The target was a flavoprotein from the Streptomycetaceae. Its binding site lay on helices, with one stretch running from Q16 to E26 and another from R45 to L57.

Target sequence: MTGDQPVLYLLGTGAQPVLTIAAAVEQAQADGWRVCLGLTPTAARWLHPYLAGLEALTGAPVRSHYKLPGEEDVWPTADVVLLAPATFNTINRWALGLTDSFVVGYAAEALGRGIPTVALPCVNAALAAHPQYARSVETLRLAGARVVLPETNTAPGQDDTPDFGWALALHEARNALQHPAP

The binder was an antibody Fv, numbered here sequentially along each chain.

Starting sequences: VH: EVQLVESGGGLVQPGRSLRLSCTASGFTFSDYLMSWVRQAPGKGLEWVAEINTKKFNSHTEYAESVKGRFTISRDDSKSIVYLQMNSLRTEDTALYYCTRVKVELIRPPIQFVHYMDVWGKGTTVTVSS VL: DIQMTQSPSSVSASVGDRVTITCRASQSIYLWLNWYQQKPGKAPKLLIYAASNLQSGVPSRFSGSGSGTDFTLTISSLQPEDFASYFCQQDAIYPYTFGGGTKVEME

The two are predicted to dock like this:
């Protein structure tokens, strides 16, 4: 929206890595993004003590709901949409076009508008084995979304702590800006 | 000087209601989240409820044990946080503390922190037949 | 809800002893763990936030460590004023929960 700075919609859902989303915002800003932060109701509830700090950090309202009729749009138009972390439920709803939440609604609309869209799922191995998950990922990729599945090393003891792939997600967002066709 | 003073405790029968008040002074009350923590006689601490600032529509969260029965609210003009306790049970018997919640962004690494930095002396609620 | 398991439930110790209290979360809470001290008849007082950060005015003999699910509070050389109860508390995900407490008492 601003002529000088690309706009990133960072859309977080209710997986535990969302608790560290301030680090992602700071890194995105260091990468040159104007960050607009959106959270599902579950993620916003978990982070609700920090919403004032997140608004100060981003310099824009943090959103978790559709705007009311007659309200002005407080966000500039996105250049890239990054959905991270994306839960199993979010991936499936997005693939099925179930847009009852603000976050999934924006992600779904971005595909239709041709806005580069990146997703980094956070799904445990048991849920990832459900046949709907692979089908949903395929559907989203065919629609032009960049669904980034971090490689799981076969070595036991690989760190599973909340070093969620924020760096990978933001790298893919930069690539999507520069190379908008996947 | 930062102070929190609870009042409104007492002896009540099961099924009745009671409203606790916590009067705050010495800080800008409207800038802070506030919470209630209780401690049954001879027992540990139990977080009860928390309320956000008016900027965030005074969003509230509750422990499962009190959800639907207790309501936290605030009056920023009077610097008071309330706990309305309905349908009281014997297991609600406790010393109830009012707390101020501090939220900070720290580095490194960058993260938000949340803790109760000021506590009142508490007000006792006894629920018995 | 996240369950916080604190051990031991009590410890008898002498002035000068090193005391270690542990707290385990039922799921990862990364660094979102606080430690509180409560003396008899008094309100709790914050000692440590974010697992290892000492609150202003807390003596350096107190230290916290850990991340994820396993956390430790250590008093390196127990002083007479340290005989109290200690509680861990997670503030990662609502509802916030406390451990059951550890009473440190004079031997």
């Amino acid at each position: 929206m601003t002529g000088d700075q690309p706009v990133l919609y960072l859309l977080g859902t209710g997986a535990q890595p969302v608790l560290t989303i301030a680090a992602a915002v700071e890194q995105a800003q260091a990468d040159g993004w104007r960050v607009c932060l959106g959270l599902t109701p579950t993620a916003a509830r978990w982070l609700h003590p920090y919403l004032a700090g997140l608004e100060a950090l981003t310099g824009a309202p943090v959103r978790s709901h559709y705007k009311l009729p007659g309200e002005e749009d407080v966000w500039p138009t996105a250049d890239v949409v990054l959905l991270a972390p994306a839960t199993f439920n979010t991936i499936n709803r997005w693939a099925l076009g179930l847009t009852d939440s603000f976050v999934v609604g924006y992600a779904a609309e971005a595909l239709g508008r041709g806005i580069p869209t990146v997703a980094l799922p956070c799904v445990n191995a048991a849920l990832a084995a459900h046949p709907q998950y692979a089908r949903s990922v395929e559907t989203l990729r065919l629609a032009g979304a960049r669904v980034v599945l971090p490689e799981t090393n076969t070595a036991p003891g690989q760190d599973d702590t909340p070093d969620f792939g924020w760096a990978l997600a933001l790298h893919e967002a930069r690539n999507a800006l520069q190379h908008p066709a996947p | 000087e930062v102070q929190l003073v609870e009042s409104g405790g007492g002896l009540v029968q099961p099924g009745r209601s009671l409203r606790l008040s916590c009067t705050a002074s010495g800080f800008t009350f409207s800038d802070y989240l506030m919470s209630w923590v209780r401690q049954a006689p001879g027992k540990g601490l139990e977080w009860v409820a928390e309320i956000n600032t008016k900027k965030f529509n005074s969003h509230t969260e509750y422990a499962e044990s009190v959800k639907g029965r207790f309501t936290i609210s605030r009056d920023d003009s009077k610097s008071i946080v309330y706990l309305q306790m309905n349908s009281l049970r014997t297991e609600d018997t406790a010393l109830y503390y009012c707390t101020r919640v501090k939220v900070e962004l720290i580095r490194p690494p960058i993260q938000f922190v949340h803790y109760m930095d000021v506590w009142g002396k508490g007000t006792t609620v006894t629920v018995s037949s | 809800d996240i369950q916080m398991t604190q051990s031991p439930s009590s410890v008898s110790a002498s002035v000068g002893d090193r005391v270690t209290i542990t707290c385990r979360a039922s799921q990862s809470i990364y660094l979102w763990l606080n430690w509180y001290q409560q003396k008899p008849g008094k309100a709790p007082k914050l000692l440590i936030y974010a697992a290892s950060n000492l609150q202003s005015g807390v003596p350096s003999r107190f230290s916290g460590s850990g991340s994820g699910t396993d956390f430790t509070l250590t008093i390196s050389s127990l002083q007479p004023e340290d005989f109290a109860s200690y509680f861990c508390q997670q503030d990662a995900i609502y509802p916030y929960t406390f451990g059951g407490g550890t009473k440190v008492e004079m031997e």

All structures and outcomes were computed, and none was measured in an experiment. Each variant was compared with the parent sequence, meaning the best design up to that point.

Heavy-chain N52R, in CDR-H2, ranked far worse than the starting design. The asparagine had rested against target H48 and hydrogen-bonded to its backbone, whereas the arginine variant could not be placed reliably on the target. A long, charged side chain probably could not fit where a short amide reached the backbone.

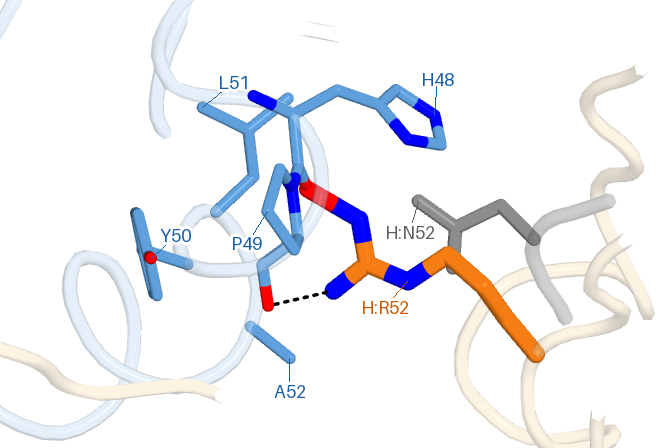
Heavy-chain N52R, with the old side chain in gray, the new one in orange and target residues H48 to A52 in blue. Here and below, any dashes link polar atoms that lie close in one sampled model; some don't hold up in repeat predictions, and the text doesn't count them.

Heavy-chain F56Y, in the same loop, was predicted to improve binding and was carried forward. Tyrosine kept the packing against target L51 and A52, reached H48, and hydrogen-bonded to the backbone of L51 and A52. Its hydroxyl plausibly added a polar anchor while preserving the ring's fit. New packing also appeared elsewhere, including heavy-chain I110 against target L57.

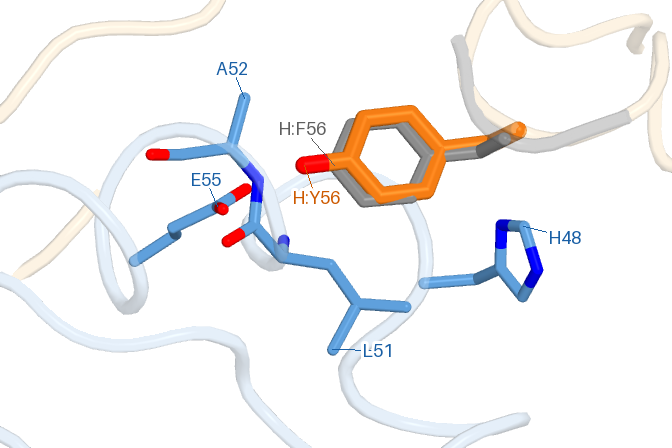
Heavy-chain F56Y beside target H48, L51, A52 and E55.

The calculation favored light-chain D91S, in CDR-L3, which joined the parent sequence. A backbone hydrogen bond from this position to target Y50 gave way to marginal contact, while heavy-chain H114 gained a hydrogen bond to Y50 and some packing on target A22 and L19 was lost. Removing a charge that was costly to shield from water may have helped, but the contacts alone did not explain the gain.

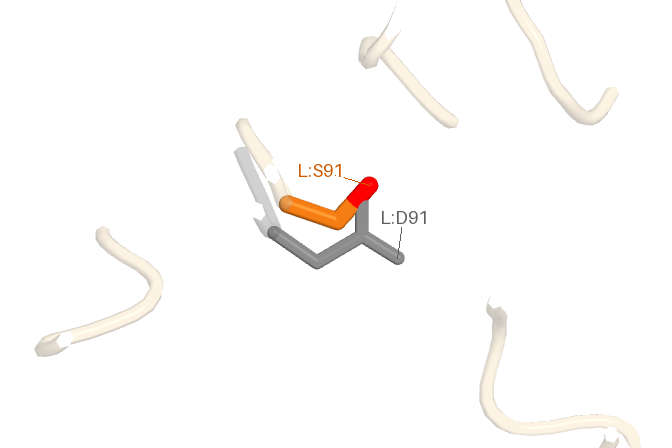
Light-chain D91S, with no target residue near enough to be drawn.

Light-chain W32N, in CDR-L1, was predicted to weaken binding. Tryptophan had covered target L19 and T20 and hydrogen-bonded to Y50, whereas asparagine only grazed Y50. Heavy-chain H114 also lost its bond to that tyrosine. Contacts regained elsewhere apparently did not make up for the missing indole.

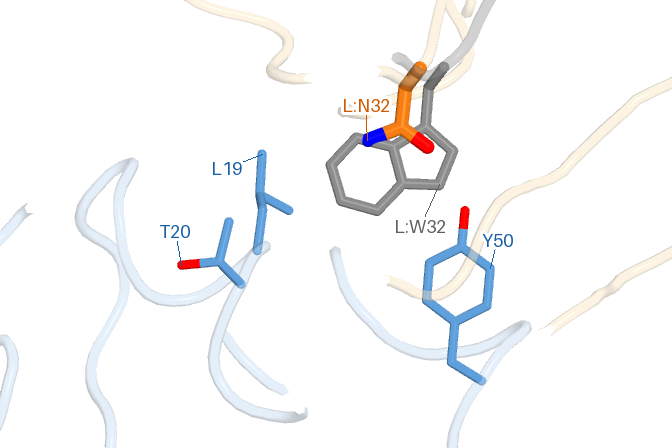
Light-chain W32N with target L19, T20 and Y50.

Heavy-chain N52L was strongly disfavored by the calculation. In the parent sequence, asparagine hydrogen-bonded to both the backbone and the side chain of target H48; with leucine, no dependable complex emerged. Leucine is similar in size but has no polar side-chain atoms. Taken with the arginine result, this suggested a need for both compactness and hydrogen bonding.

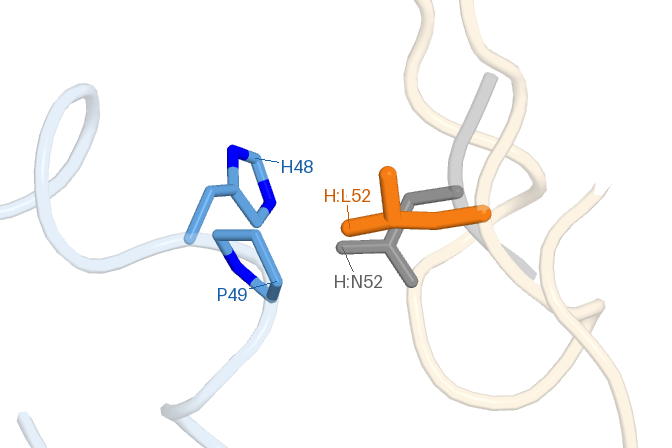
Heavy-chain N52L beside target H48 and P49.

Heavy-chain V113W together with light-chain Y30S ranked far worse. Position 113, in CDR-H3, merely brushed target Y50 with either side chain. In CDR-L1, serine gave up the tyrosine's packing on target Q16 and T20, and the bond between heavy-chain H114 and target Y50 also disappeared. Lost packing, added bulk in CDR-H3, or both could have been responsible.

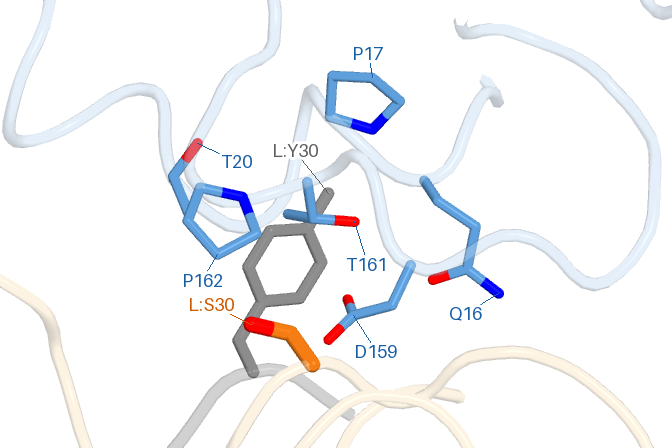
Light-chain Y30S among target residues including Q16, T20 and P162.

Pairing heavy-chain Y56F with light-chain Y30L left predicted binding about unchanged, and the parent sequence was retained. Phenylalanine still lay against target L51 and A52 but lacked the hydrogen bond to the A52 backbone, while leucine hardly reached target Q16 and T20. Given the earlier gain from tyrosine at 56, the contacts did not account for this tie.

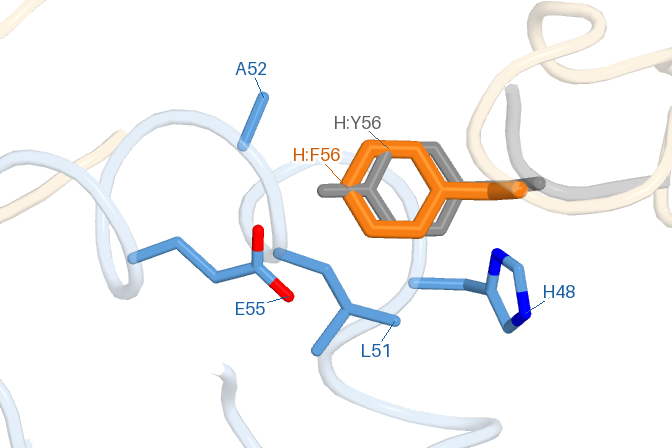
Heavy-chain Y56F with target H48, L51, A52 and E55.

Heavy-chain F112D with light-chain S28T was expected to reduce affinity sharply. The CDR-H3 phenylalanine had sat against target A22, Y50, G53 and L54, and the CDR-L1 serine had made a backbone hydrogen bond to target Q16. The variant had no well-defined binding mode. A carboxylate would suit that largely nonpolar patch poorly, although neither substitution was tested alone.

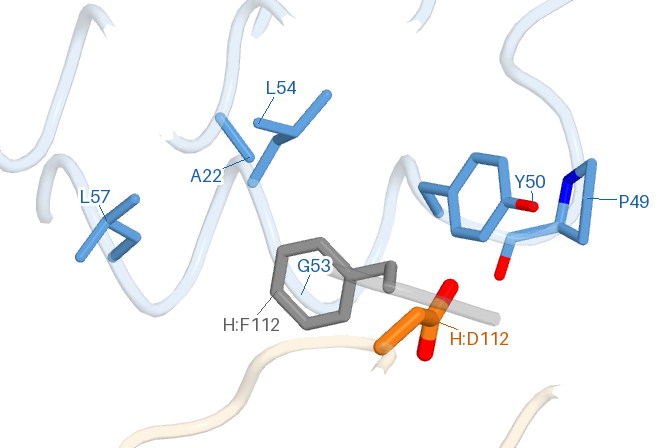
Heavy-chain F112D near target residues including A22, Y50, G53 and L54.

The calculation also strongly disfavored heavy-chain F112S combined with light-chain W32S. This removed the aromatic rings that met target Y50 from CDR-H3 and CDR-L1, and the Fv's placement became uncertain. Serines were presumably too small to replace that surface, but the share of each could not be separated.

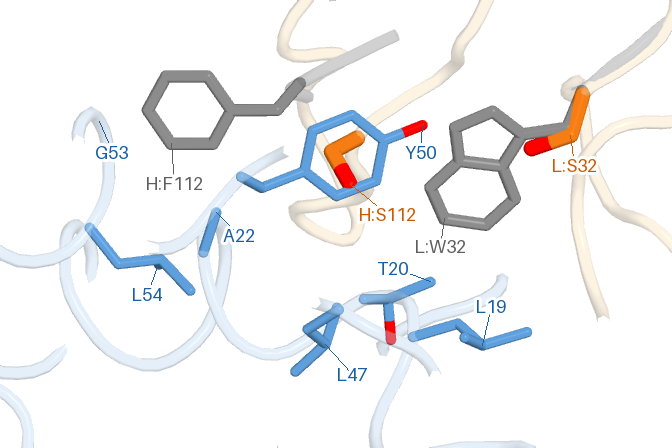
Heavy-chain F112S and light-chain W32S, laid onto the parent's pose near target L19, T20, A22, Y50 and L54.

Heavy-chain I110N and F112N, made together, were predicted to impair binding severely. Isoleucine had packed against target A23, E26 and L57, adjoining the patch under the phenylalanine. With both replaced by amides, no reliable complex was obtained. One reading was that this part of CDR-H3 needed to keep some hydrophobic anchor.

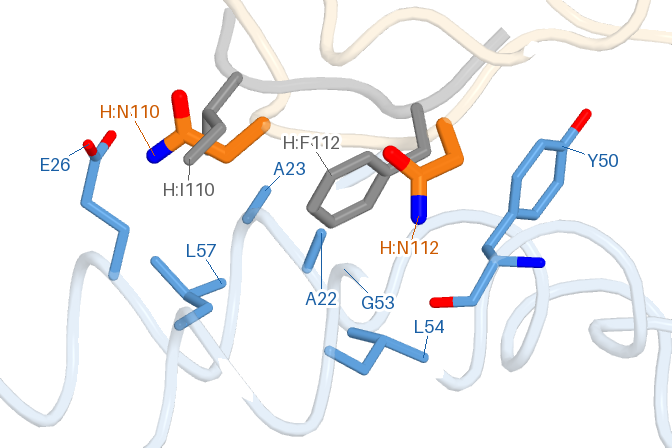
Heavy-chain I110N and F112N, laid onto the parent's pose near target A22, A23, E26, Y50, L54 and L57.

Heavy-chain I110M ranked about level with the parent sequence and was not kept. Methionine maintained contact with target E26 and L57 and exchanged A23 for A22, while light-chain Y30 picked up target L19. The position seemed tolerant of a differently shaped nonpolar side chain.

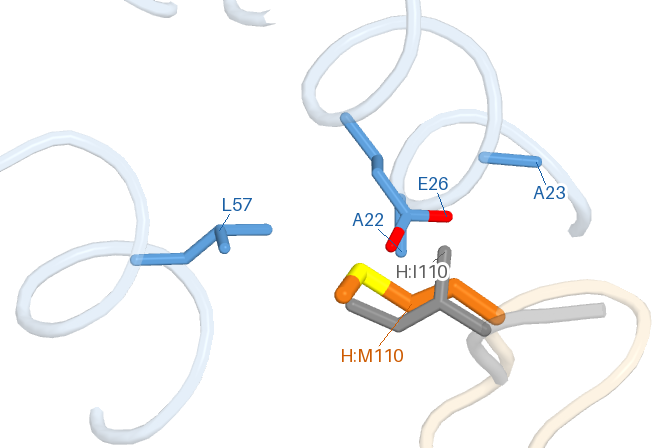
Heavy-chain I110M beside target A22, A23, E26 and L57.

Light-chain W32L was predicted to weaken binding greatly. It removed the indole that packed against target L19 and T20 and hydrogen-bonded to Y50, leaving no trustworthy arrangement of the complex. Since neither leucine nor asparagine stood in for tryptophan, the position probably needed a broad ring, perhaps along with its hydrogen-bond donor.

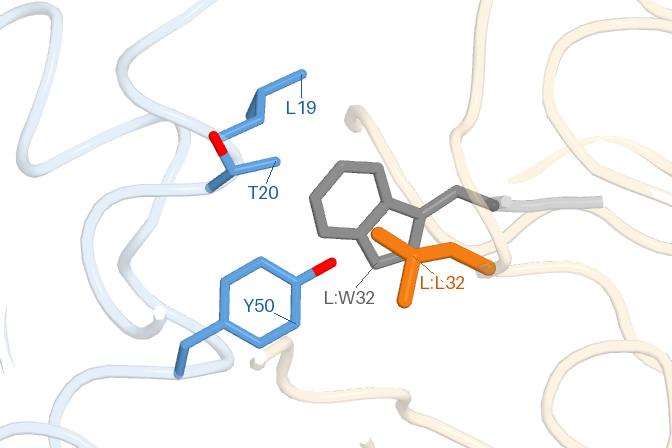
Light-chain W32L with target L19, T20 and Y50.

A variant carrying heavy-chain Y56K and light-chain I93W ranked far worse. The tyrosine had engaged target L51 and A52, and the CDR-L3 isoleucine had lain against target L19 and W46. The new contacts could not be assigned with confidence. Lysine may have sacrificed ring packing, or tryptophan may have crowded its neighbors.

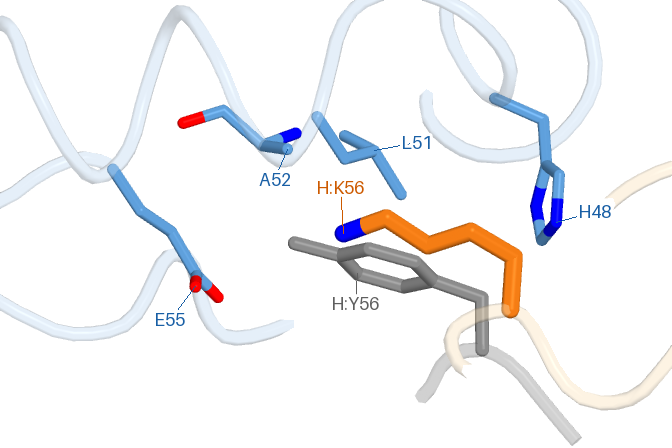
Heavy-chain Y56K near target H48, L51, A52 and E55.

Light-chain I93R was expected to reduce affinity substantially. Arginine still packed against target L19 and W46, but heavy-chain H114 and light-chain W32 both lost their hydrogen bonds to target Y50, and light-chain Y30 lost contact with target Q16. Accommodating a long, charged residue on a hydrophobic surface appeared to disturb the surrounding interface.

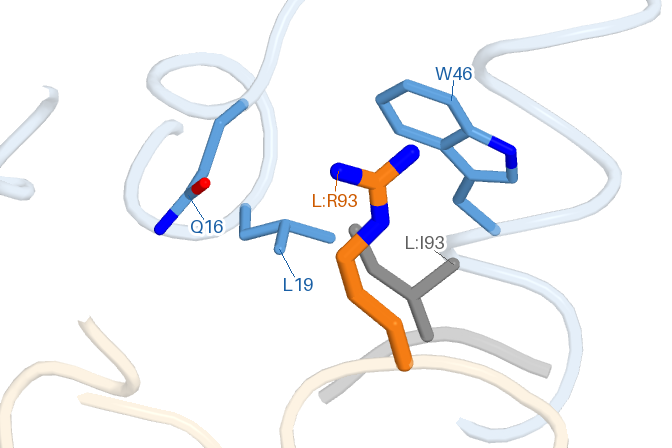
Light-chain I93R beside target Q16, L19 and W46.

Heavy-chain I110T and H114N together were predicted to strengthen binding, and both entered the parent sequence. Threonine packed against target A22, A23 and E26, giving up L57 but adding a hydrogen bond to E26. Asparagine kept the histidine's hydrogen bond to target Y50 without its packing. A hydroxyl suits a neighboring carboxylate, which offered one explanation, but the gain could be credited only to the pair.

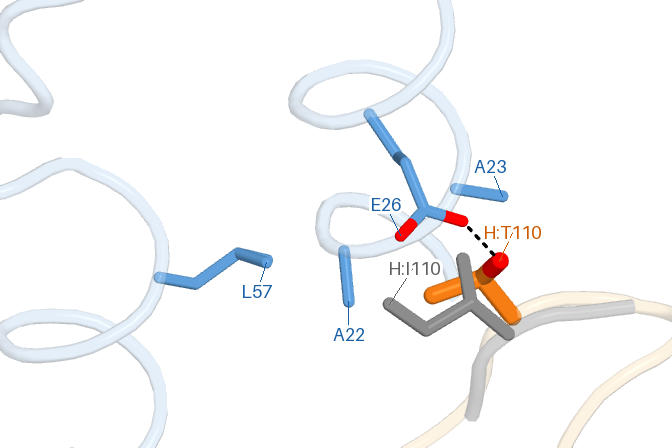
Heavy-chain I110T with target A22, A23, E26 and L57.

Heavy-chain F112L made little difference to the ranking and was not adopted. Leucine retained the packing on target Y50, G53 and L54 but not A22, and heavy-chain V103 lost contact with target P49. Set beside the paired variants with polar residues at 112, this suggested that hydrophobic bulk mattered more here than aromaticity.

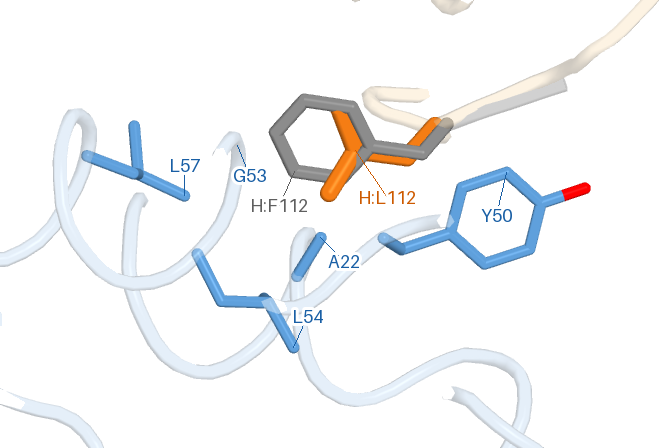
Heavy-chain F112L near target A22, Y50, G53, L54 and L57.

The best design carried heavy-chain F56Y, I110T and H114N with light-chain D91S. It ranked far better than the start, and its interface was predicted with confidence.

Final sequences: VH: EVQLVESGGGLVQPGRSLRLSCTASGFTFSDYLMSWVRQAPGKGLEWVAEINTKKYNSHTEYAESVKGRFTISRDDSKSIVYLQMNSLRTEDTALYYCTRVKVELIRPPTQFVNYMDVWGKGTTVTVSS VL: DIQMTQSPSSVSASVGDRVTITCRASQSIYLWLNWYQQKPGKAPKLLIYAASNLQSGVPSRFSGSGSGTDFTLTISSLQPEDFASYFCQQSAIYPYTFGGGTKVEME

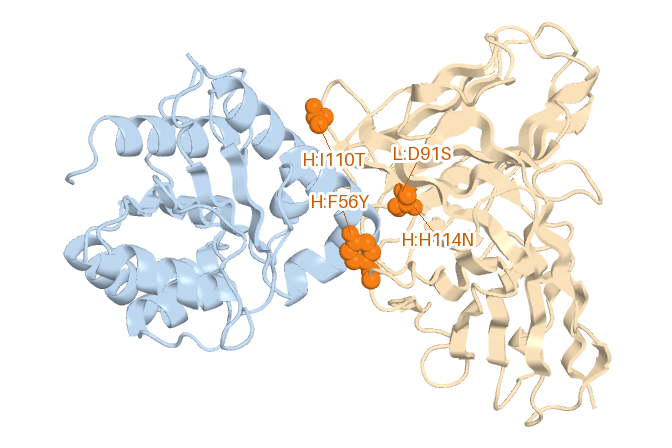
The whole final complex, with the target in pale blue, the binder in pale orange and side chains that differ from the start as orange spheres.

Overall, the predictions favored a binder that combined close packing with hydrogen bonds around target H48, Y50 and A52. In CDR-H2, that meant a compact asparagine at heavy-chain 52 and an aromatic ring at 56, where tyrosine outranked phenylalanine when tested alone. In CDR-H3, it meant phenylalanine or leucine at heavy-chain 112, with threonine at 110 and asparagine at 114 favored as a pair. The preferred light-chain residues were tryptophan at 32, serine over aspartate at 91, and a nonpolar isoleucine at 93. Modelled salt bridges joined heavy-chain K55, E61 and R107 to target E55, R45 and E26, respectively, although no variant tested them.

The predictions argued against arginine or leucine at heavy-chain 52, smaller replacements for the light-chain tryptophan at 32, and arginine at light-chain 93. Small polar or charged residues at heavy-chain 112 also appeared best avoided, though that evidence came only from paired substitutions.